The binder covers a largely helical surface of its target, where nonpolar side chains lie among glutamates and an arginine. The target is a response regulatory domain-containing protein from Nitrospirota, possibly just one domain of it, and the binder is a nanobody. All structures and outcomes here are computational predictions, and none comes from an assay.

Target sequence: MAEKILVVDDELLILSVIEKALSKEGYKIIKARNMEEFIISLRQAPFNMLITDVYMDWNTADGIISEVKEVSPSIKVLCMSGSADKSKKYPFIEKPFKISDLRKKVRDILDELS

Starting nanobody: QVQLVETGGGLVQAGGSLRLSCAASGSTSRINYMGWFRQAPGKEREFVATIFWRSGRTYYADSVKGRFTISRDNGKNMVYLQMHSLKPEDTAIYYCAALARAPGNPNEYEYYWGQGTQVTVSS

Numbering runs sequentially along each chain, without an antibody scheme. Substitutions are always in the binder, and each step is made on the running best, initially the starting nanobody.

Step 1. What effect do F52L and Y59M have on predicted affinity?

Result: It decreases sharply. In CDR2, Phe52 rests against the target's Ile39, Leu42 and Glu67, while Tyr59 covers target Met35, Ile39 and Glu67 and hydrogen-bonds to Asn59 and Glu67. The variant cannot be placed reliably. Leucine and methionine remain nonpolar, but the loss of both rings and the tyrosine hydroxyl may be too much.

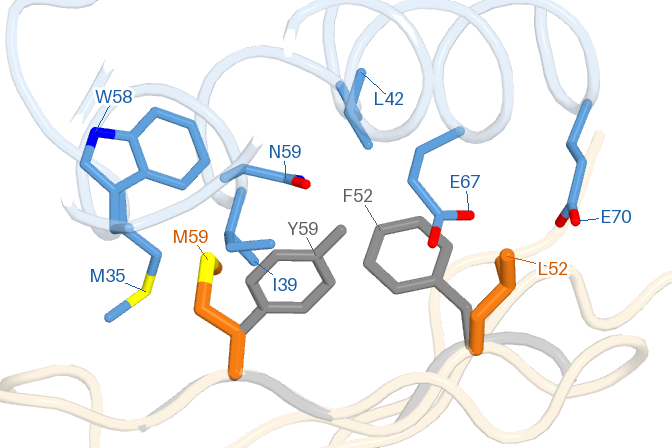
F52L and Y59M laid onto the earlier pose near target Met35, Ile39 and Glu67, with old side chains gray, new ones orange and target residues blue. The close-ups each come from a single predicted structure, whose polar contacts are dashed; some don't hold up in repeat predictions, and the text doesn't count them.

Step 2. Imagine a binder differing from the running best only by R54Y and N107P. How would its predicted affinity compare?

Result: It is much lower. Arg54 in CDR2 lies against the target's Glu70, and Asn107 in CDR3 grazes target Ala45 and Pro46. No dependable pose emerges. Tyrosine removes a positive charge beside an acid and proline restricts the loop, so either could be responsible.

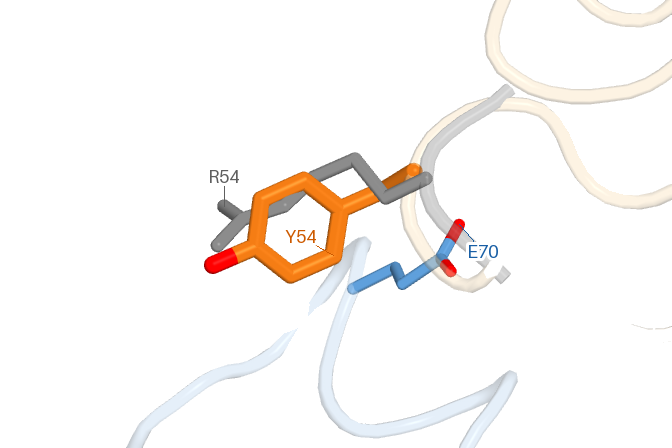
R54Y beside the target's Glu70.

Step 3. Claim: Y33S, F52L, Y59L and Y109H make a better predicted binder. Agree or disagree?

Result: Disagree; it is predicted to bind far worse. Besides Phe52 and Tyr59, this removes Tyr33 in CDR1, which hydrogen-bonds to the backbone of target Ile39 and contacts Ile39 and Leu42, and Tyr109 in CDR3, which meets target Ala45 and Val71. The binder has no trustworthy placement, plausibly because so much aromatic surface disappears together.

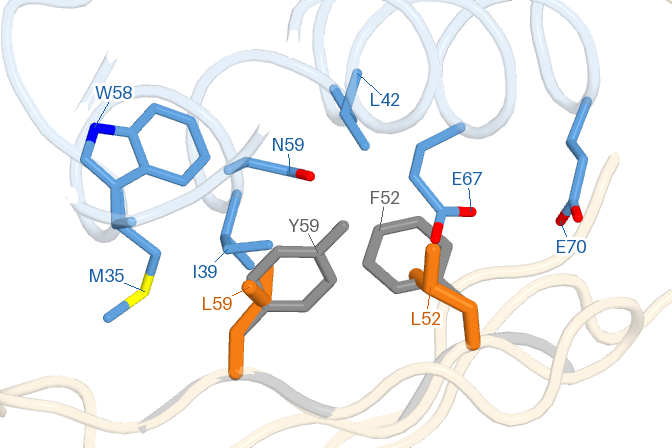
Y59L and F52L laid onto the earlier pose near target Met35, Ile39, Leu42 and Glu67.

Step 4. Which is modelled to bind more tightly, the running best or a variant with T50Y, S55D, R57K and L99G?

Result: The running best, by a wide margin. In CDR2, Thr50 touches target Ile39, Ser55 hydrogen-bonds to target Glu67 and Glu70, and Arg57 forms a salt bridge with Glu67. Leu99 in CDR3 meets target Leu42 and Arg43. The variant's pose is uncertain. Tyrosine could crowd Ile39, aspartate could repel the glutamates, and glycine leaves no side chain for packing.

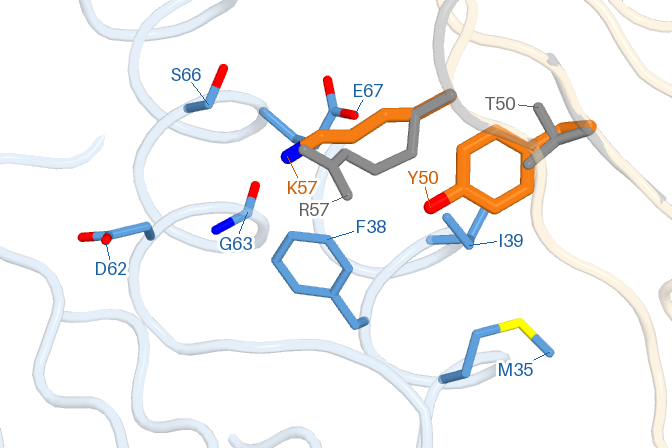
R57K and T50Y laid onto the earlier pose near target Ile39 and Glu67.

Step 5. True or false: F52N with Y109W is predicted to favor binding.

Result: False; predicted binding suffers greatly, and no reliable complex forms in the model. Asparagine puts a small polar group where Phe52 covers target Ile39 and Leu42, while tryptophan enlarges the ring beside target Ala45 and Val71. Either could spoil the fit.

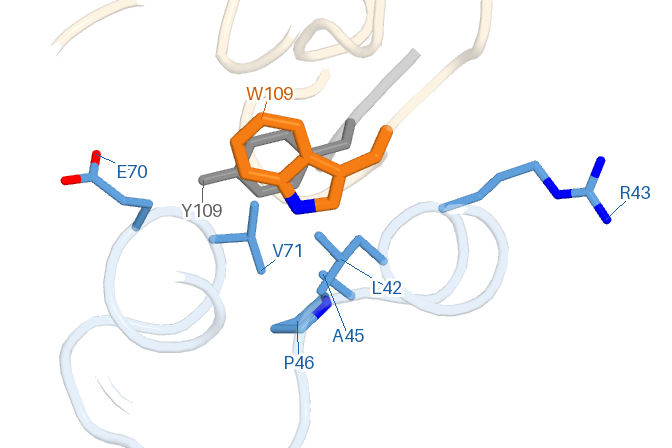
Y109W near the target's Arg43, Ala45 and Val71.

Step 6. What is your best estimate: do T50K, R54N, Y59H and L99V strengthen, weaken or preserve binding?

Result: They weaken it greatly, by this estimate, and leave the pose unresolved. Lysine brings a charge to Thr50's place against nonpolar target Ile39. The others shorten side chains that reach target Glu70, Glu67 and Leu42. Their separate costs are unknown.

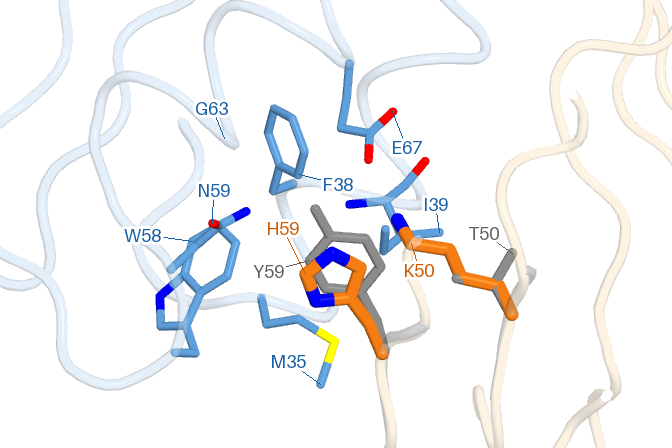
Y59H and T50K laid onto the earlier pose near target Met35, Ile39 and Glu67.

Step 7. How do F52R and R54Y affect computed affinity?

Result: It falls steeply, with no credible pose. Arginine at binder position 52 might seem to suit the target's Glu67, but Phe52 also covers Ile39 and Leu42, which are poor partners for a charge. R54Y again removes the arginine beside target Glu70, so the blame cannot be assigned.

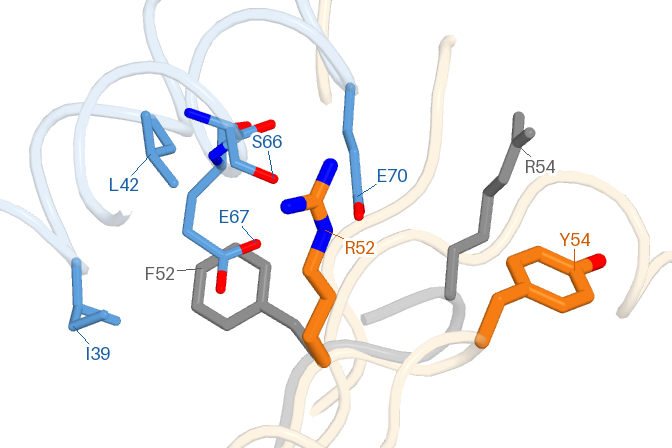
F52R and R54Y laid onto the earlier pose near target Ile39, Leu42, Glu67 and Glu70.

Step 8. Imagine changing only N107T and Y111I. How would predicted affinity compare?

Result: It is much higher, and this variant becomes the running best. In CDR3, Tyr111 contacted the target's Arg43, whereas Ile111 reaches both Arg43 and Ile40. Thr107 skims target Ala45 and Pro46 as asparagine did. Binder Tyr109 gains contact with Arg43, although Phe47 and Tyr59 leave target Ile39 and Tyr59 loses its bond to target Asn59. A snugger nonpolar fit at Ile40 may explain the gain, but neither substitution is tested alone.

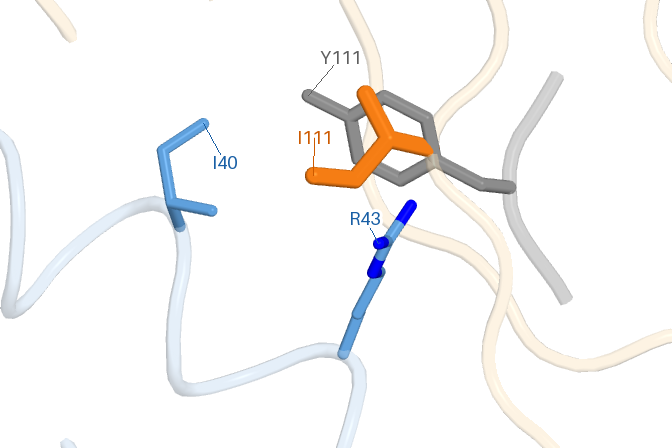
Y111I beside the target's Ile40 and Arg43.

Step 9. Claim: N32W, F52N, S55Y and I111D improve predicted binding. Agree or disagree?

Result: Disagree; predicted binding is far poorer, and the binder cannot be positioned with confidence. Bulky rings replace Asn32, beside target Val71 in CDR1, and Ser55, a hydrogen-bond partner of target Glu67. Polar or charged groups replace Phe52 and Ile111, against target Ile39 and Ile40. Crowding and lost nonpolar contact may both contribute.

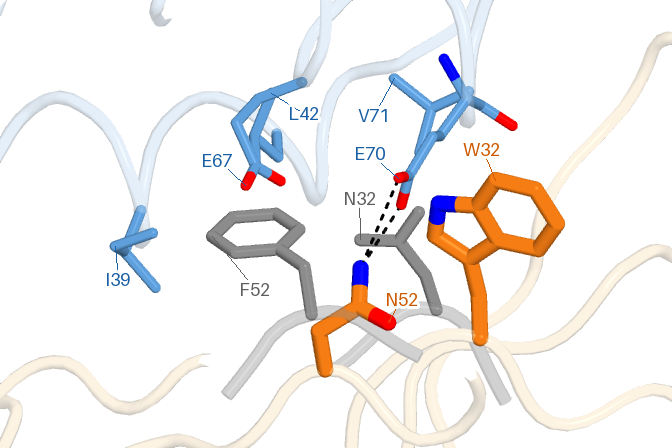
N32W and F52N near the target's Ile39, Leu42 and Val71.

Step 10. Which has the tighter predicted binding, the running best or its Y33R, F52L variant?

Result: The running best, by far. The variant adopts a different pose, with Arg33 against target Met35, Ile39 and Trp58 and salt-bridged to Glu67. Tyr33's bond to the Ile39 backbone is gone, and Leu52 only brushes Glu67. The new salt bridge apparently cannot make up for what the rings provided.

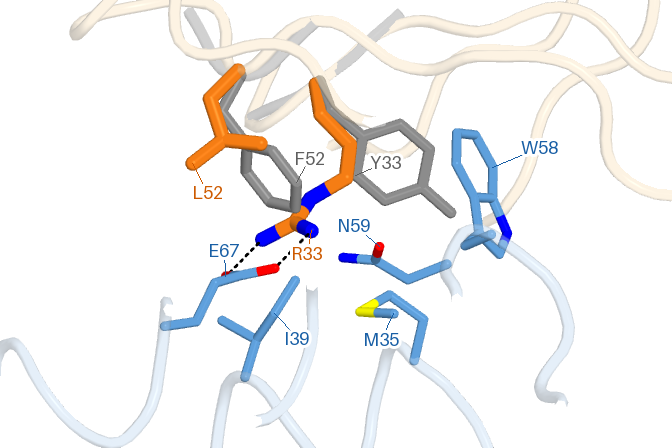
Y33R and F52L near target Met35, Ile39, Trp58 and Glu67, with the old binder laid onto the new pose.

Step 11. True or false: the model favors binding with Y33V and Y109W.

Result: False; it plainly disfavors binding. Val33 still touches target Ile39 but loses the backbone hydrogen bond and Leu42. Trp109 keeps target Arg43 and Val71 but loses Ala45. Binder Arg45 and Glu110 gain salt bridges to target Glu36 and Arg43, while binder Asn32, Phe37 and Phe47 lose contacts. Added charge pairs again seem a poor trade for packing.

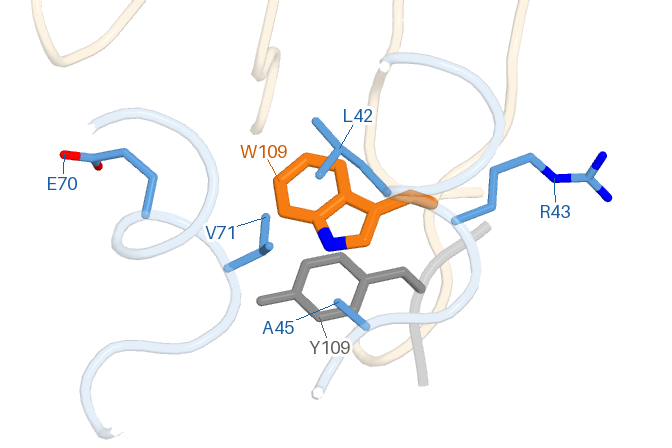
Y109W near the target's Arg43, Ala45 and Val71.

Step 12. Would you estimate that G104S and E110D strengthen, weaken or preserve binding?

Result: They preserve it, by this estimate, and are not carried forward. Position 104 in CDR3 makes no lasting target contact either way. Asp110 forms a salt bridge with target Arg43 that Glu110 lacked, yet brings no clear benefit, perhaps because water competes for both charges.

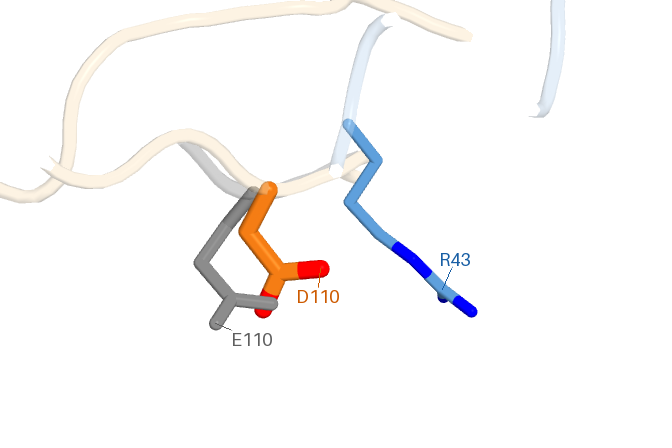
E110D beside the target's Arg43.

Step 13. What do Y33N and F52L do to predicted affinity?

Result: It drops markedly, and the pose becomes unreliable. Both original rings contact the target's Ile39, and Tyr33 also bonds to its backbone. The smaller replacements probably leave this patch poorly covered.

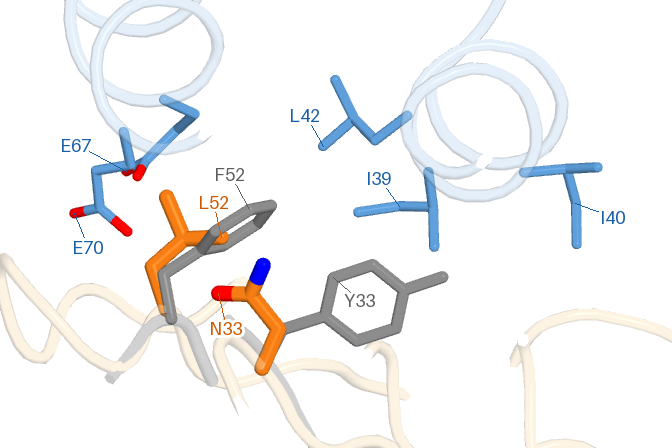
F52L and Y33N laid onto the earlier pose near target Ile39, Leu42 and Glu67.

Step 14. Picture the running best with only R30G and N32V changed. How would its computed affinity compare?

Result: It is higher, and both CDR1 substitutions are carried forward. Val32 meets the target's Val71 as Asn32 did, and position 30 has no stable target contact before or after. Valine may be the better partner for a nonpolar neighbor, but the unchanged contacts do not settle the cause.

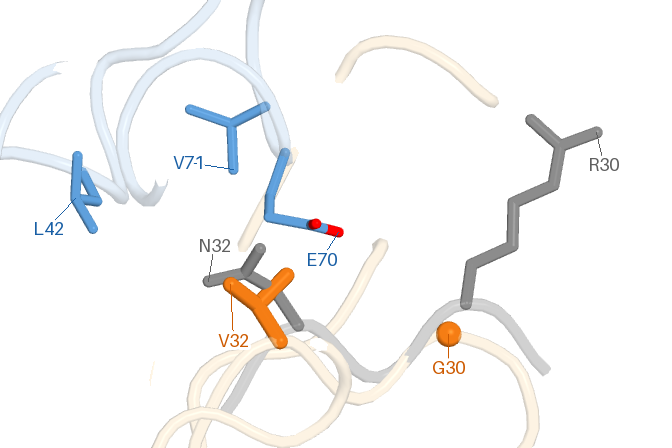
N32V and R30G near the target's Leu42, Glu70 and Val71.

Step 15. Claim: Y33N, G104S, N105S and E110D give a better predicted binder. Agree or disagree?

Result: Disagree; it is predicted to bind worse. Asn33 only grazes target Ile39 and Leu42, without the backbone bond. Binder Phe37 loses target Ile40, and Phe52 loses Ile39. CDR3 positions 104 and 105 make no steady contact, and 110 stays marginal at target Arg43. Since G104S with E110D was neutral earlier, Y33N is the likeliest cause, though N105S is not excluded.

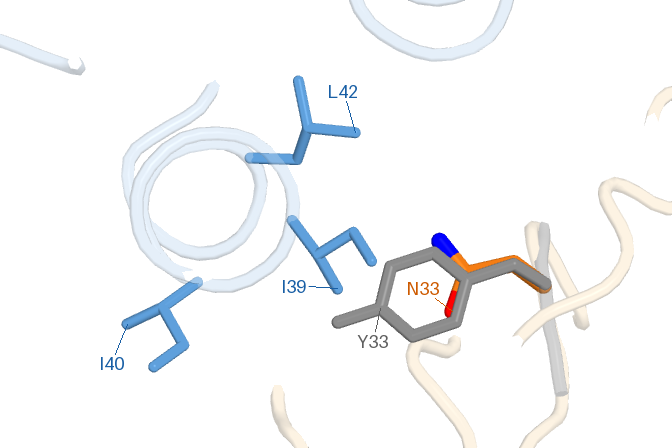
Y33N near the target's Ile39, Ile40 and Leu42.

Step 16. Which is expected to bind more tightly, the running best or a variant with I31P, R57N, T58R and E110D?

Result: The variant, which becomes the running best. Arg57 by now only skims target Gly63, Ser66 and Glu67, whereas Asn57 hydrogen-bonds to Glu67. Asp110 forms a salt bridge with target Arg43. In CDR1, Pro31 lightly touches target Glu70 and Val32 gains contact with it, while Arg58 in CDR2 has no steady partner. A short, well-placed hydrogen-bond donor may help, but the credit belongs to the set.

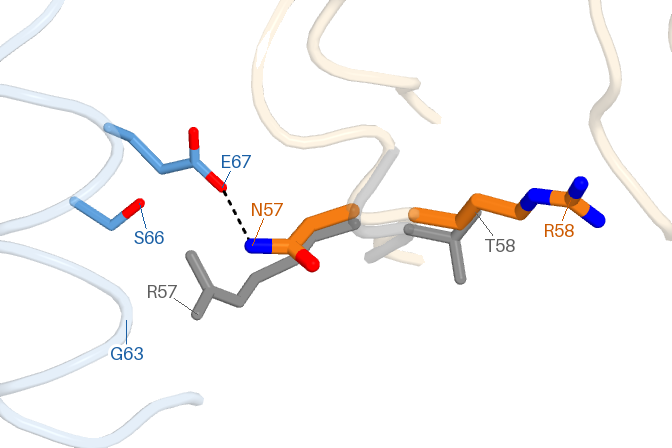
R57N and T58R near the target's Gly63, Ser66 and Glu67.

Step 17. True or false: T50V, F52L, Y59H and Y109N are predicted to favor binding.

Result: False; they strongly disfavor it in the model. Val50 keeps target Ile39, but Leu52 retains only Glu67, giving up Met35, Ile39 and Leu42. His59 keeps target Met35 without the bond to Glu67, and Asn109 scarcely reaches target Arg43. The binder's framework residues Phe37 and Phe47 also leave Ile39, suggesting that smaller side chains loosen the whole interface.

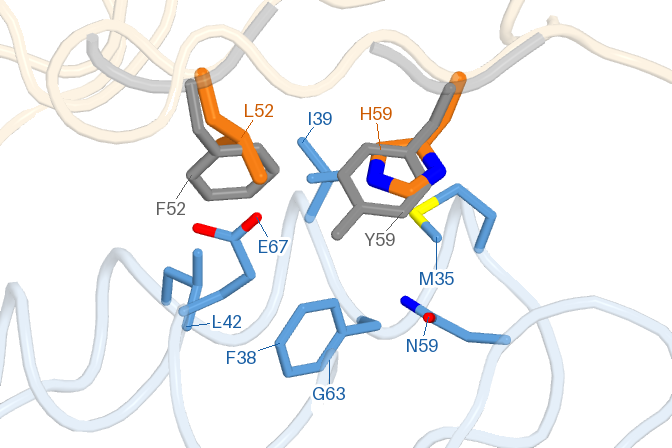
F52L and Y59H near the target's Met35, Ile39, Leu42 and Glu67.

Step 18. By your estimate, do F52L, Y59G, T107G and Y109W strengthen, weaken or preserve binding?

Result: They weaken it severely, by this estimate, and the pose shifts. Leu52 trades target Ile39 and Leu42 for Phe38, Gly59 loses target Glu67, and Gly107 makes no steady contact. Trp109 leaves target Arg43 and Ala45 for Glu70. Binder Arg54 gains bonds to target Glu67 and Glu70, but Tyr33 loses its bond to the Ile39 backbone. Polar gains apparently cannot offset the weakened hold on Ile39.

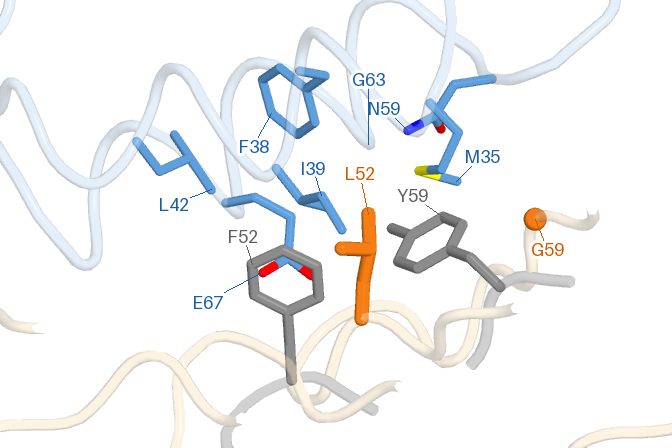
F52L and Y59G near the target's Met35, Phe38, Ile39 and Glu67.

Step 19. How does modelled affinity respond to F52Y, N57W, Y59W and Y109D?

Result: It decreases greatly, with no convincing pose. Positions 52 and 59 stay aromatic, but three enlarged side chains now compete for space around the target's Glu67, and aspartate replaces the ring covering target Arg43, Ala45 and Val71. Crowding or the missing ring could explain the loss.

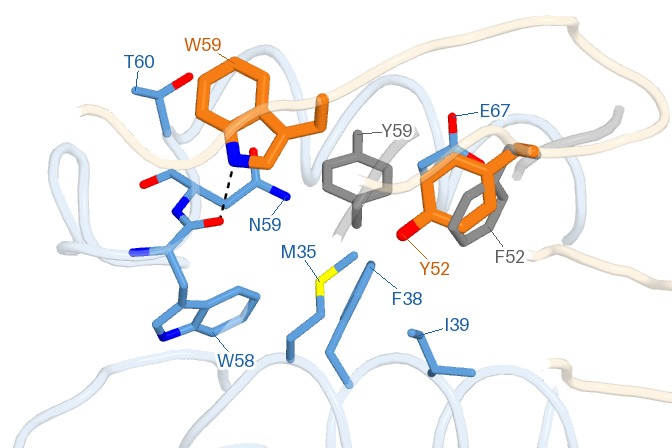
F52Y and Y59W near the target's Met35, Ile39 and Glu67.

The best design overall comes from step 16. It carries R30G, I31P, N32V, R57N, T58R, N107T, E110D and Y111I, has a confidently modelled interface, and is predicted to bind far better than the start.

Final nanobody: QVQLVETGGGLVQAGGSLRLSCAASGSTSGPVYMGWFRQAPGKEREFVATIFWRSGNRYYADSVKGRFTISRDNGKNMVYLQMHSLKPEDTAIYYCAALARAPGNPTEYDIYWGQGTQVTVSS

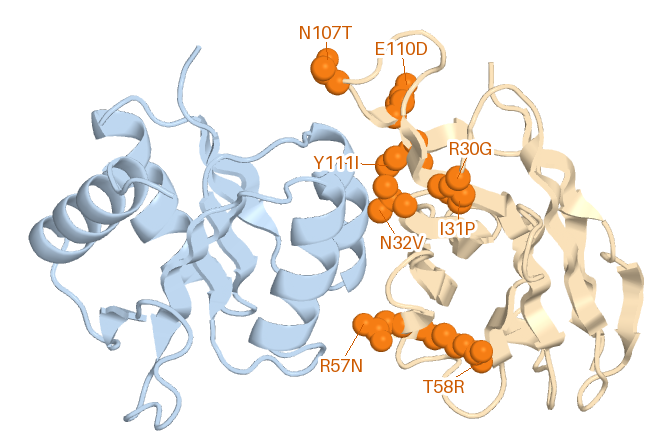
The whole final complex, with the target pale blue, the binder pale orange and side chains that differ from the start as orange spheres.

The predictions favor broad nonpolar coverage of the target's Met35, Ile39, Ile40 and Leu42. Binder Tyr33, Phe37, Phe47, Thr50, Phe52, Tyr59 and Leu99 supply it, with Tyr33 also bonding to the Ile39 backbone. Beside them, the favored design has compact branched side chains, Ile111 at target Ile40 and Val32 at target Val71, and the ring of Tyr109 across target Arg43, Ala45 and Val71. It meets target Glu67 with neutral hydrogen bonds from Ser55, Asn57 and Tyr59, and target Arg43 with Asp110, although that salt bridge shows no clear benefit of its own.

The predictions argue against replacing binder Tyr33, Phe52, Arg54, Tyr59 or Tyr109: every variant that does so fares worse, though each also carries other substitutions. They likewise discourage placing charges against the nonpolar patch, crowding Glu67 with larger rings, and giving up packing for extra salt bridges.